Q: A phenylalanine on a loop near the start of the target chain is the landmark of this site. The target is a biotin/lipoyl-binding protein from Desulfuromonas acetexigens, possibly a single domain of it: MTGATLFRQVGAPMPGKIFKLLVNVGDEVKAGETLLSTEAMKMETNVKAKEDGVVKEVLFKEGDQVQQGDLLVLLG

The starting binder is an antibody Fv: VH: QVQLVQSGAEVKKPGSSVKVSCKASGYTSSSYNKHWVRQAPGQGLEWMGVINLKDGSTDYNQRFKGRVTITADESTSTAYMELSSLRSEDTAVYYCARQLQFLKVFAYWGQGTLVTVSS VL: DIVMTQTPLSLSVTPGQPASISCRSSRSALDDDGLYNLHWYLQKPGQSPQLLIYKASNPLIGVPDRFSGSGSGTDFTLKISRVEAEDVGVYYCSQFFDSQATFGQGTKLEIK

This is the structural model for those sequences.
Amino acid sequence: MTGATLFRQVGAPMPGKIFKLLVNVGDEVKAGETLLSTEAMKMETNVKAKEDGVVKEVLFKEGDQVQQGDLLVLLG
Amino acid sequence: QVQLVQSGAEVKKPGSSVKVSCKASGYTSSSYNKHWVRQAPGQGLEWMGVINLKDGSTDYNQRFKGRVTITADESTSTAYMELSSLRSEDTAVYYCARQLQFLKVFAYWGQGTLVTVSS
Amino acid sequence: DIVMTQTPLSLSVTPGQPASISCRSSRSALDDDGLYNLHWYLQKPGQSPQLLIYKASNPLIGVPDRFSGSGSGTDFTLKISRVEAEDVGVYYCSQFFDSQATFGQGTKLEIK
């Protein structure tokens, strides 16, 4: 692995609905920054970046249903 | 749950047309391109064309010689593929697929629509 | 026109044994980002295709680590280190170029 093209895949932790989408393609994000939140059974769960990066892909919008493990955001 | 939901199976006569729909749960800021790919029984995957839902632009596999028309309704997040002058060899499962913008790959596929062309 | 050639077209594997599928393209898959627009899909019986490997060597989230992709230029390989019953299906390589996709013929993987 060269490390120059390492992508970080941010997956859905559980089934739910995208509640807030806080990033757009091109945004620089820091480790710990919330990228989006999901809602299931009236409980909101924040989905955070584990490392610094630039948002390369955003796969869903607010209101979309997701399943556990769906790719939500790609950081590069 | 399937992100892309396609219209139901169809049985058609040679010479007629078919229009298959593909409804997304919306679109993302990073992915506007919806592709159509077909698979004849027992055969491989064949790319047909693409539409960009944001600006309506299209590109087509020239092997269909203009028989394919792809359209979209952005307000309903729905893409349509119409195949005209149907022949028996057009019998296939027709898939829509969502392209990722940066990765240029088909990450999500509809459930497929069987179109049977027979006299 | 891009031609994608897969070998073998059919593969029968004892559970627990490795499998390897080759994909050759008539055109380099290298894009101006320095990455290859060469992808691998699996179509399990009765299902739609699903993405396994993107950009030649990157497994999609959730894909078991027994799957790996490699290669460069025009020659690419998908490997399964230990085949399991759930791996049965048809594997397709695909190249994305100029807004279009081209698929290999498919490699049918069976358990013997």

How should I read the results?

A: Structures and binding outcomes alike are computed, with no experiment behind them. Numbering is sequential along each chain. H: and L: mark the heavy and light chains, and unprefixed residues, like that phenylalanine, Phe7, are the target's. Each round is compared with the baseline, the best design so far.

Q: What does H:p.Ser29Ala/H:p.Arg98Lys/L:p.Tyr54Glu do? H:Ser29 grazes Asn24 and Val25, H:Arg98 lies against Leu59 and hydrogen-bonds to its backbone, and the framework residue L:Tyr54 rests on Phe7 and Gln9.

A: It is predicted to impair binding, and no reliable pose emerges. A carboxylate may suit Phe7 poorly, but the three mutations cannot be separated.

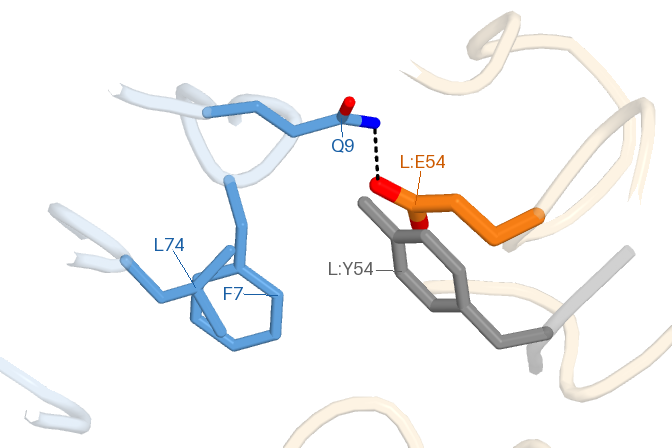
L:p.Tyr54Glu beside Phe7, Gln9 and Leu74, with the old side chain gray, the new one orange and target residues blue. Each close-up shows one of several predicted models, with close polar atoms joined by dashes; the description keeps to bonds found in a majority of the models.

Q: And H:p.Arg98Phe/H:p.Leu100His/L:p.Tyr54Thr? Here H:Leu100, a CDR-H3 residue resting on Leu59, changes too.

A: The calculation strongly disfavors it, and the placement is uncertain. Phenylalanine cannot make arginine's hydrogen bond, histidine is more polar than leucine, and threonine is short; any of these could contribute.

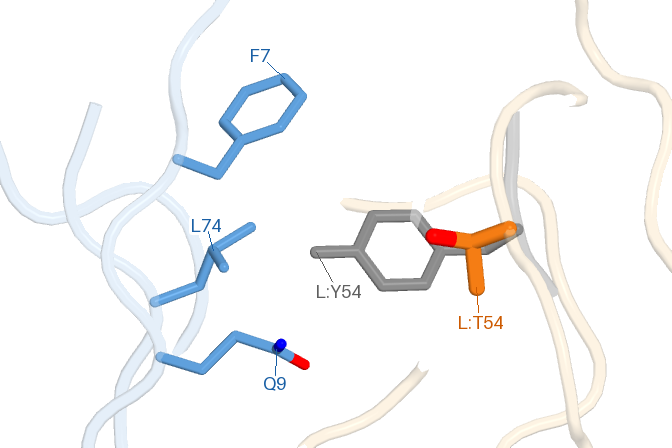
L:p.Tyr54Thr, laid onto the earlier design's pose, near Phe7, Gln9 and Leu74.

Q: H:p.Phe102Ser comes alone. The CDR-H3 ring touches Phe7, Lys56, Glu57 and Leu74, while its backbone bonds to Glu57.

A: It is expected to reduce affinity. No dependable pose remains, probably because serine is too small to cover that largely nonpolar patch.

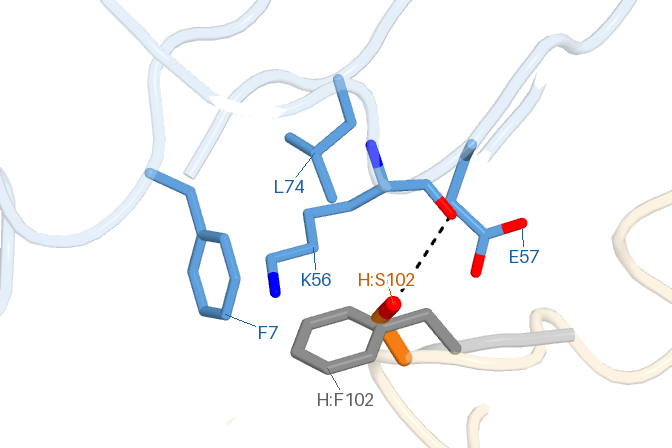
H:p.Phe102Ser with Phe7, Lys56, Glu57 and Leu74.

Q: What about H:p.Gly26Arg/H:p.Leu100Gln? H:Gly26 in CDR-H1 skims Asp64, and H:Leu100 meets Leu59.

A: The predicted effect is strongly negative, with no settled pose. The loop may need glycine's flexibility, or Leu59 may be a poor partner for a polar amide.

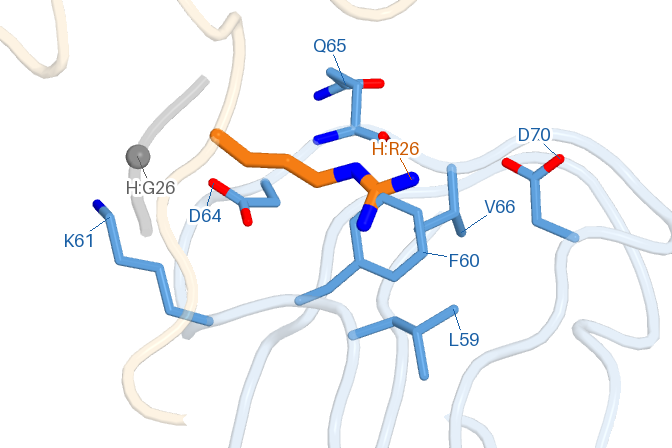
H:p.Gly26Arg, laid onto the earlier design's pose, near Phe60, Lys61 and Asp64.

Q: H:p.Leu100Arg/H:p.Tyr108Ile changes two CDR-H3 neighbors of Leu59, and H:Tyr108 also touches Phe60. How does it fare?

A: It is predicted to impair binding severely, leaving the pose unresolved. Placing a charge against Leu59 is a plausible cost, though the lost ring could matter too.

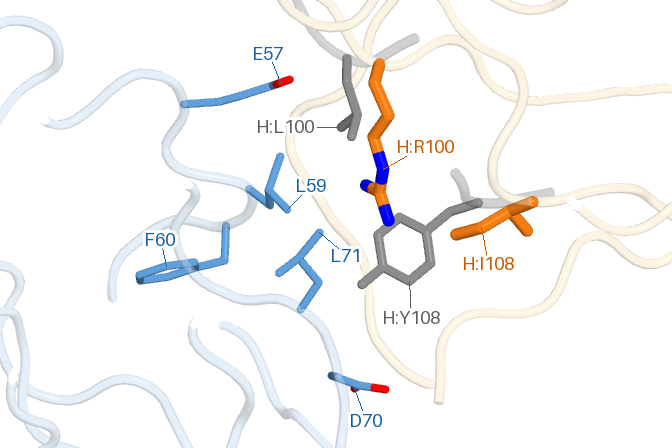
H:p.Leu100Arg/H:p.Tyr108Ile near Glu57, Leu59 and Phe60.

Q: Next is H:p.Phe102Tyr/L:p.Leu35Asn. H:Phe102 covers the patch around Phe7, and L:Leu35 in CDR-L1 leans on Thr5 and Phe7.

A: The calculation favors it, and it becomes the baseline. H:Tyr102 keeps the old contacts except Leu74. L:Asn35 stays against Phe7 and hydrogen-bonds to the Thr5 backbone, as does the backbone of L:Asp33, while H:Arg98 loses its bond to Leu59. Anchoring the target's loop may explain the gain, though neither mutation is isolated.

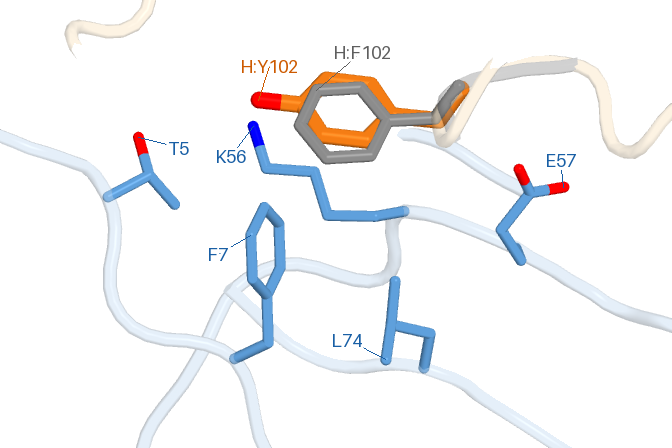
H:p.Phe102Tyr with Thr5, Phe7, Lys56, Glu57 and Leu74.

Q: What of H:p.Gln101Thr/L:p.Asp33Pro/L:p.Ile61Thr? These residues bond through their backbones to Glu57, Thr5 and Gln9, respectively, and L:Ile61 in CDR-L2 also touches Leu71.

A: A large reduction in affinity is expected, and no credible pose appears. Proline could distort CDR-L1, and either threonine could add to the cost.

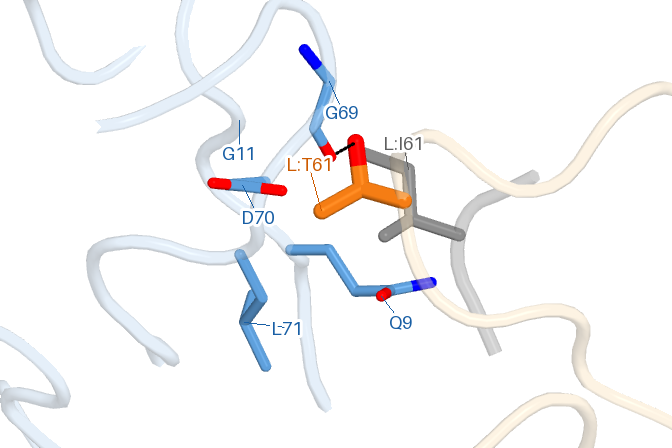
L:p.Ile61Thr near Gln9, Gly11 and Leu71.

Q: L:p.Gly34Arg replaces a CDR-L1 glycine that only brushes Ala4. What follows?

A: The predicted effect is positive, and the mutation joins the baseline. L:Arg34 lies along Gly3 and Ala4 and hydrogen-bonds to the Thr2 backbone. Its length probably lets it reach a stretch where small residues leave the main chain accessible.

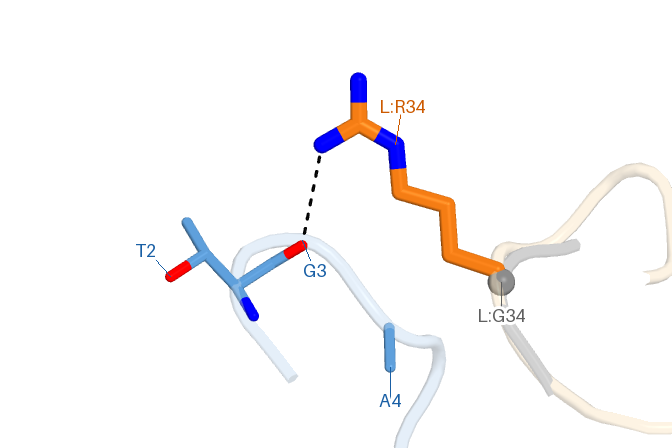
L:p.Gly34Arg with Thr2, Gly3 and Ala4.

Q: And L:p.Tyr54Met, where the tyrosine rests on Phe7 and Gln9?

A: The calculation disfavors it. Methionine keeps only Phe7. Some contacts form elsewhere, but H:Tyr102 loses its packing on Phe7 and Glu57, and H:Leu103 its backbone bond to Glu57. In this setting, the ring may help hold CDR-H3 in position.

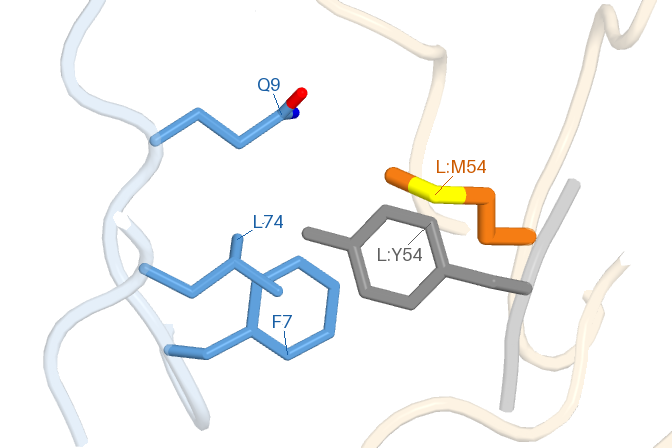
L:p.Tyr54Met with Phe7, Gln9 and Leu74.

Q: What does L:p.Ile61Thr do by itself? The isoleucine touches Leu71, and its backbone bonds to Gln9.

A: It is predicted to impair binding greatly, with no trustworthy pose. Threonine has the same branching but is smaller and polar, suggesting that Leu71 needs hydrophobic cover. This mutation could account for the earlier result with L:p.Asp33Pro as well.

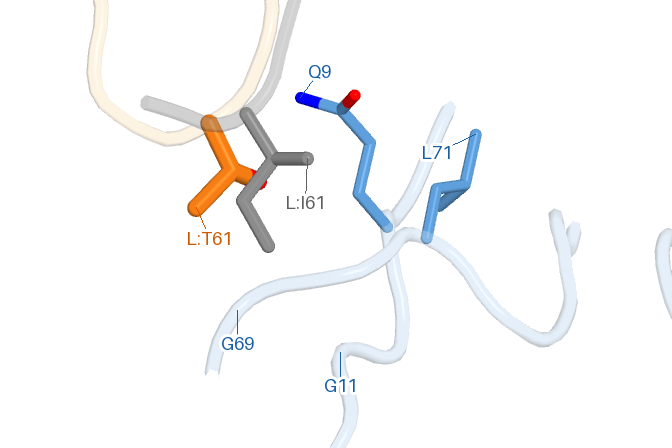
L:p.Ile61Thr, laid onto the earlier design's pose, near Gln9, Gly11 and Leu71.

Q: Consider H:p.Gln101Val/L:p.Arg34Gly. H:Gln101 makes a backbone bond to Glu57, and L:Arg34 spans Thr2 to Ala4.

A: The predicted effect is strongly negative. Valine preserves the backbone bond, but glycine merely grazes Met1 and Ala4. Giving up the arginine's contacts probably contributes, although valine may have its own cost.

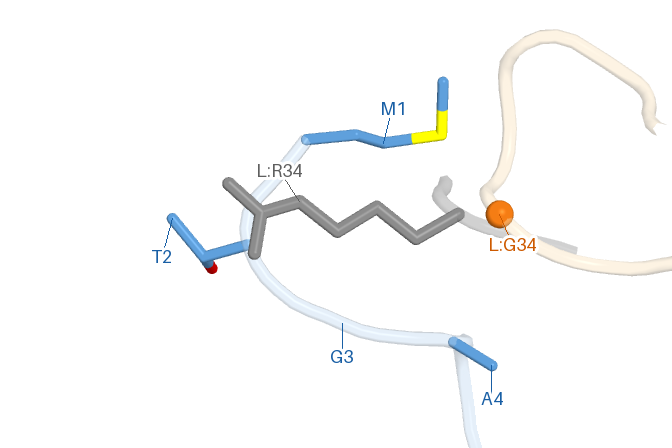
L:p.Arg34Gly with Met1, Thr2, Gly3 and Ala4.

Q: What about H:p.Tyr102Pro? The tyrosine contacts Phe7, Lys56 and Glu57, with a backbone bond to Glu57.

A: It is expected to reduce affinity sharply, and the pose becomes unreliable. Proline lacks both an aromatic ring and a backbone NH, so it likely upsets the packing and the pairing with the target's strand.

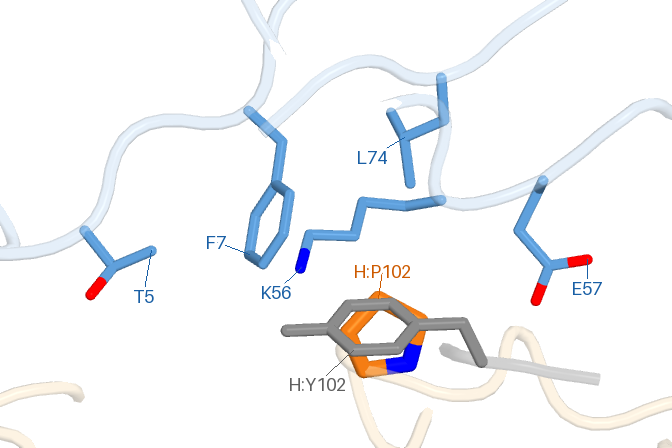
H:p.Tyr102Pro with Phe7, Lys56, Glu57 and Leu74.

Q: L:p.Asn35His replaces the residue that bonds to the Thr5 backbone and touches Phe7. How does it do?

A: It is predicted to impair binding. Histidine still meets Phe7, but its bond to Thr5 is absent, as is that of L:Asp33, and L:Arg34 slips off Gly3. Asparagine's compact amide seems to fit this loop better.

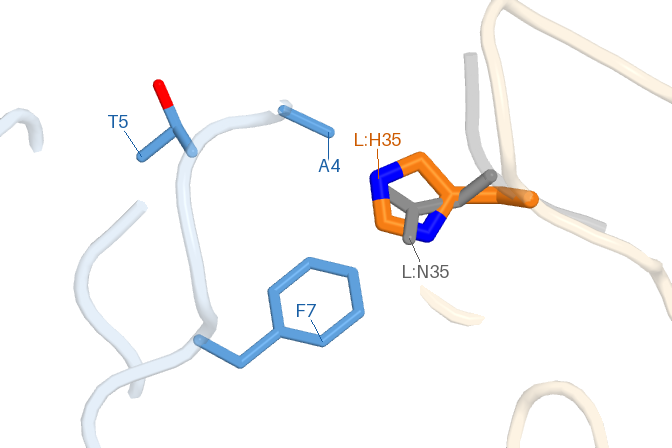
L:p.Asn35His with Ala4, Thr5 and Phe7.

Q: And H:p.Thr28Ser/H:p.Leu100Phe/H:p.Tyr102Phe? In this baseline H:Thr28 of CDR-H1 just reaches Lys61, H:Leu100 touches Leu59, and H:Tyr102 meets Phe7, Lys56 and Glu57.

A: The calculation strongly disfavors it. Yet H:Ser28 bonds to Lys61 and, through its backbone, Asp64, H:Phe100 adds Glu57 and Leu71, and H:Phe102 keeps the tyrosine's partners. The contacts do not explain this result.

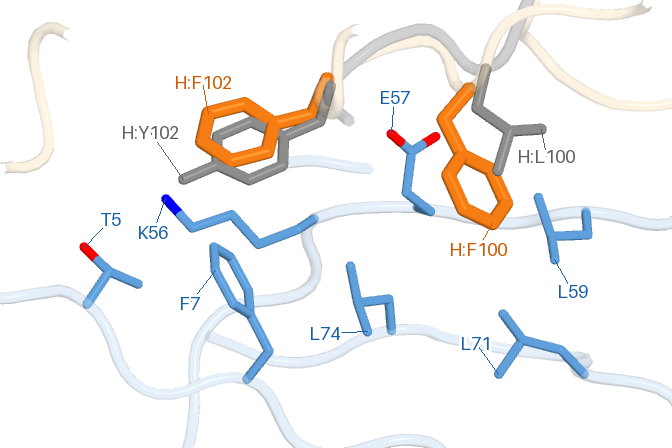
H:p.Leu100Phe/H:p.Tyr102Phe with Phe7, Lys56, Glu57, Leu59 and Leu71.

Q: What does H:p.Tyr108Pro/L:p.Tyr54Met/L:p.Asn58Tyr do? H:Tyr108 touches Leu59, L:Tyr54 rests on Phe7 and Gln9, and L:Asn58 in CDR-L2 grazes Phe7.

A: It is expected to enhance affinity, and all three mutations enter the baseline. H:Pro108 has no lasting contact and L:Met54 touches Gln9, while L:Tyr58 lies against Phe7 and bonds to the Thr5 backbone. H:Tyr102 regains Leu74, and L:Asp33 forms a salt bridge with Lys56. The new ring may take over at Phe7, making methionine acceptable here, but no mutation can claim the credit alone.

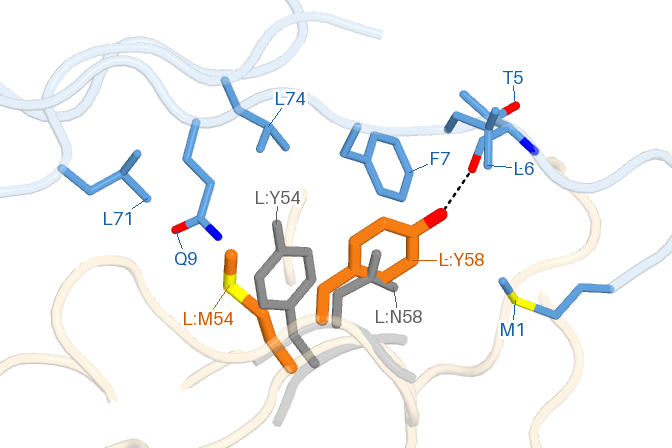
L:p.Tyr54Met/L:p.Asn58Tyr with Thr5, Phe7 and Gln9.

Q: How about H:p.Ser30Thr/L:p.Met54Tyr? H:Ser30 in CDR-H1 bonds to the Val58 backbone, and L:Met54 touches Gln9.

A: The predicted effect is negative. Threonine keeps the bond and adds Phe60 and Lys61, while tyrosine meets both Phe7 and Gln9. Two tyrosines might crowd Phe7, but the contacts show no clear cause.

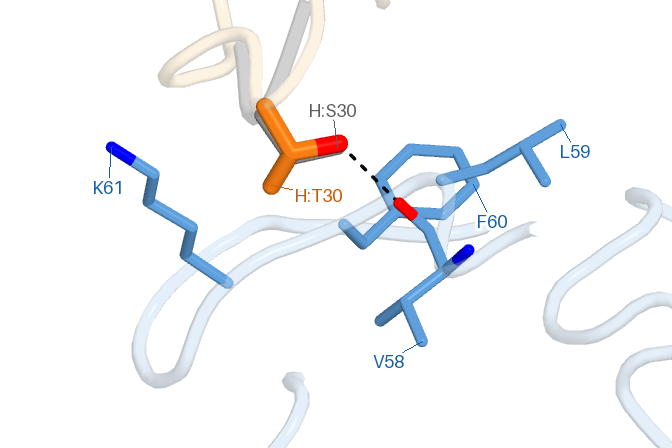
H:p.Ser30Thr with Val58, Leu59, Phe60 and Lys61.

Q: And H:p.Ser31Tyr/L:p.Leu60Phe? H:Ser31 in CDR-H1 has no consistent partner, and L:Leu60 in CDR-L2 sits against Leu71.

A: It is predicted to impair binding severely. H:Tyr31 only skims Glu57, and L:Phe60 makes glancing contact with Gln9 and Leu71. A rigid ring may fit Leu71 less snugly than leucine, though either mutation could be responsible.

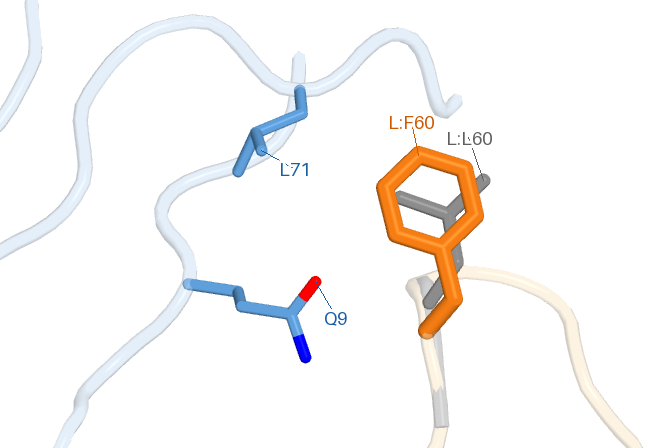
L:p.Leu60Phe with Gln9 and Leu71.

Q: Which design is best overall?

A: The one carrying H:p.Phe102Tyr/H:p.Tyr108Pro/L:p.Gly34Arg/L:p.Leu35Asn/L:p.Tyr54Met/L:p.Asn58Tyr. The calculation strongly favors it over the start and models its interface confidently. Its sequence is: VH: QVQLVQSGAEVKKPGSSVKVSCKASGYTSSSYNKHWVRQAPGQGLEWMGVINLKDGSTDYNQRFKGRVTITADESTSTAYMELSSLRSEDTAVYYCARQLQYLKVFAPWGQGTLVTVSS VL: DIVMTQTPLSLSVTPGQPASISCRSSRSALDDDRNYNLHWYLQKPGQSPQLLIMKASYPLIGVPDRFSGSGSGTDFTLKISRVEAEDVGVYYCSQFFDSQATFGQGTKLEIK

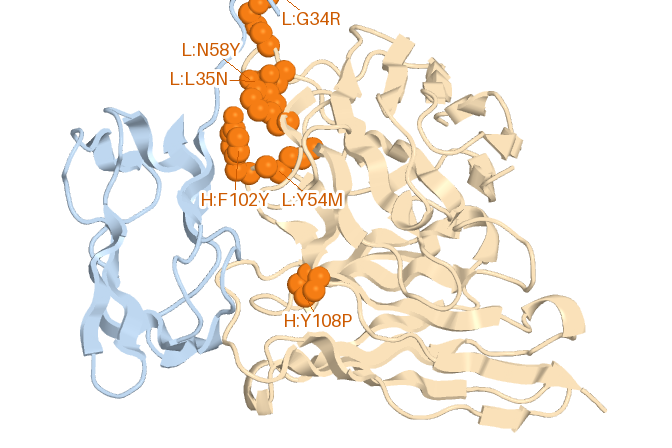
The whole final complex, with the target pale blue, the binder pale orange and side chains that differ from the start as orange spheres.

Q: So what does this target want from a binder?

A: The predictions favor backbone hydrogen bonds supported by well-fitted nonpolar side chains. H:Gln101, H:Tyr102 and H:Leu103 bond to Glu57 through their backbones, with an aromatic ring at H:102 covering Phe7, Lys56 and Leu74. H:Ser30 and H:Arg98 hold the backbone of Val58 and Leu59, and every variant replacing H:Leu100 is disfavored, though never in isolation.

On the light chain, they favor a long side chain at L:34 along Gly3 and Ala4, a compact amide at L:35 for the Thr5 backbone, and a tyrosine beside Phe7, from L:58 in the best design. L:Asp33 pairs with Lys56. L:Pro59 and L:Ile61 bond to Gln9 through their backbones, while aliphatic residues at L:60 and L:61 cover Leu71.

They argue against serine or proline at H:102, threonine at L:61, histidine at L:35 and methionine at L:54 without accompanying changes. Extra contacts alone do not guarantee better predicted binding.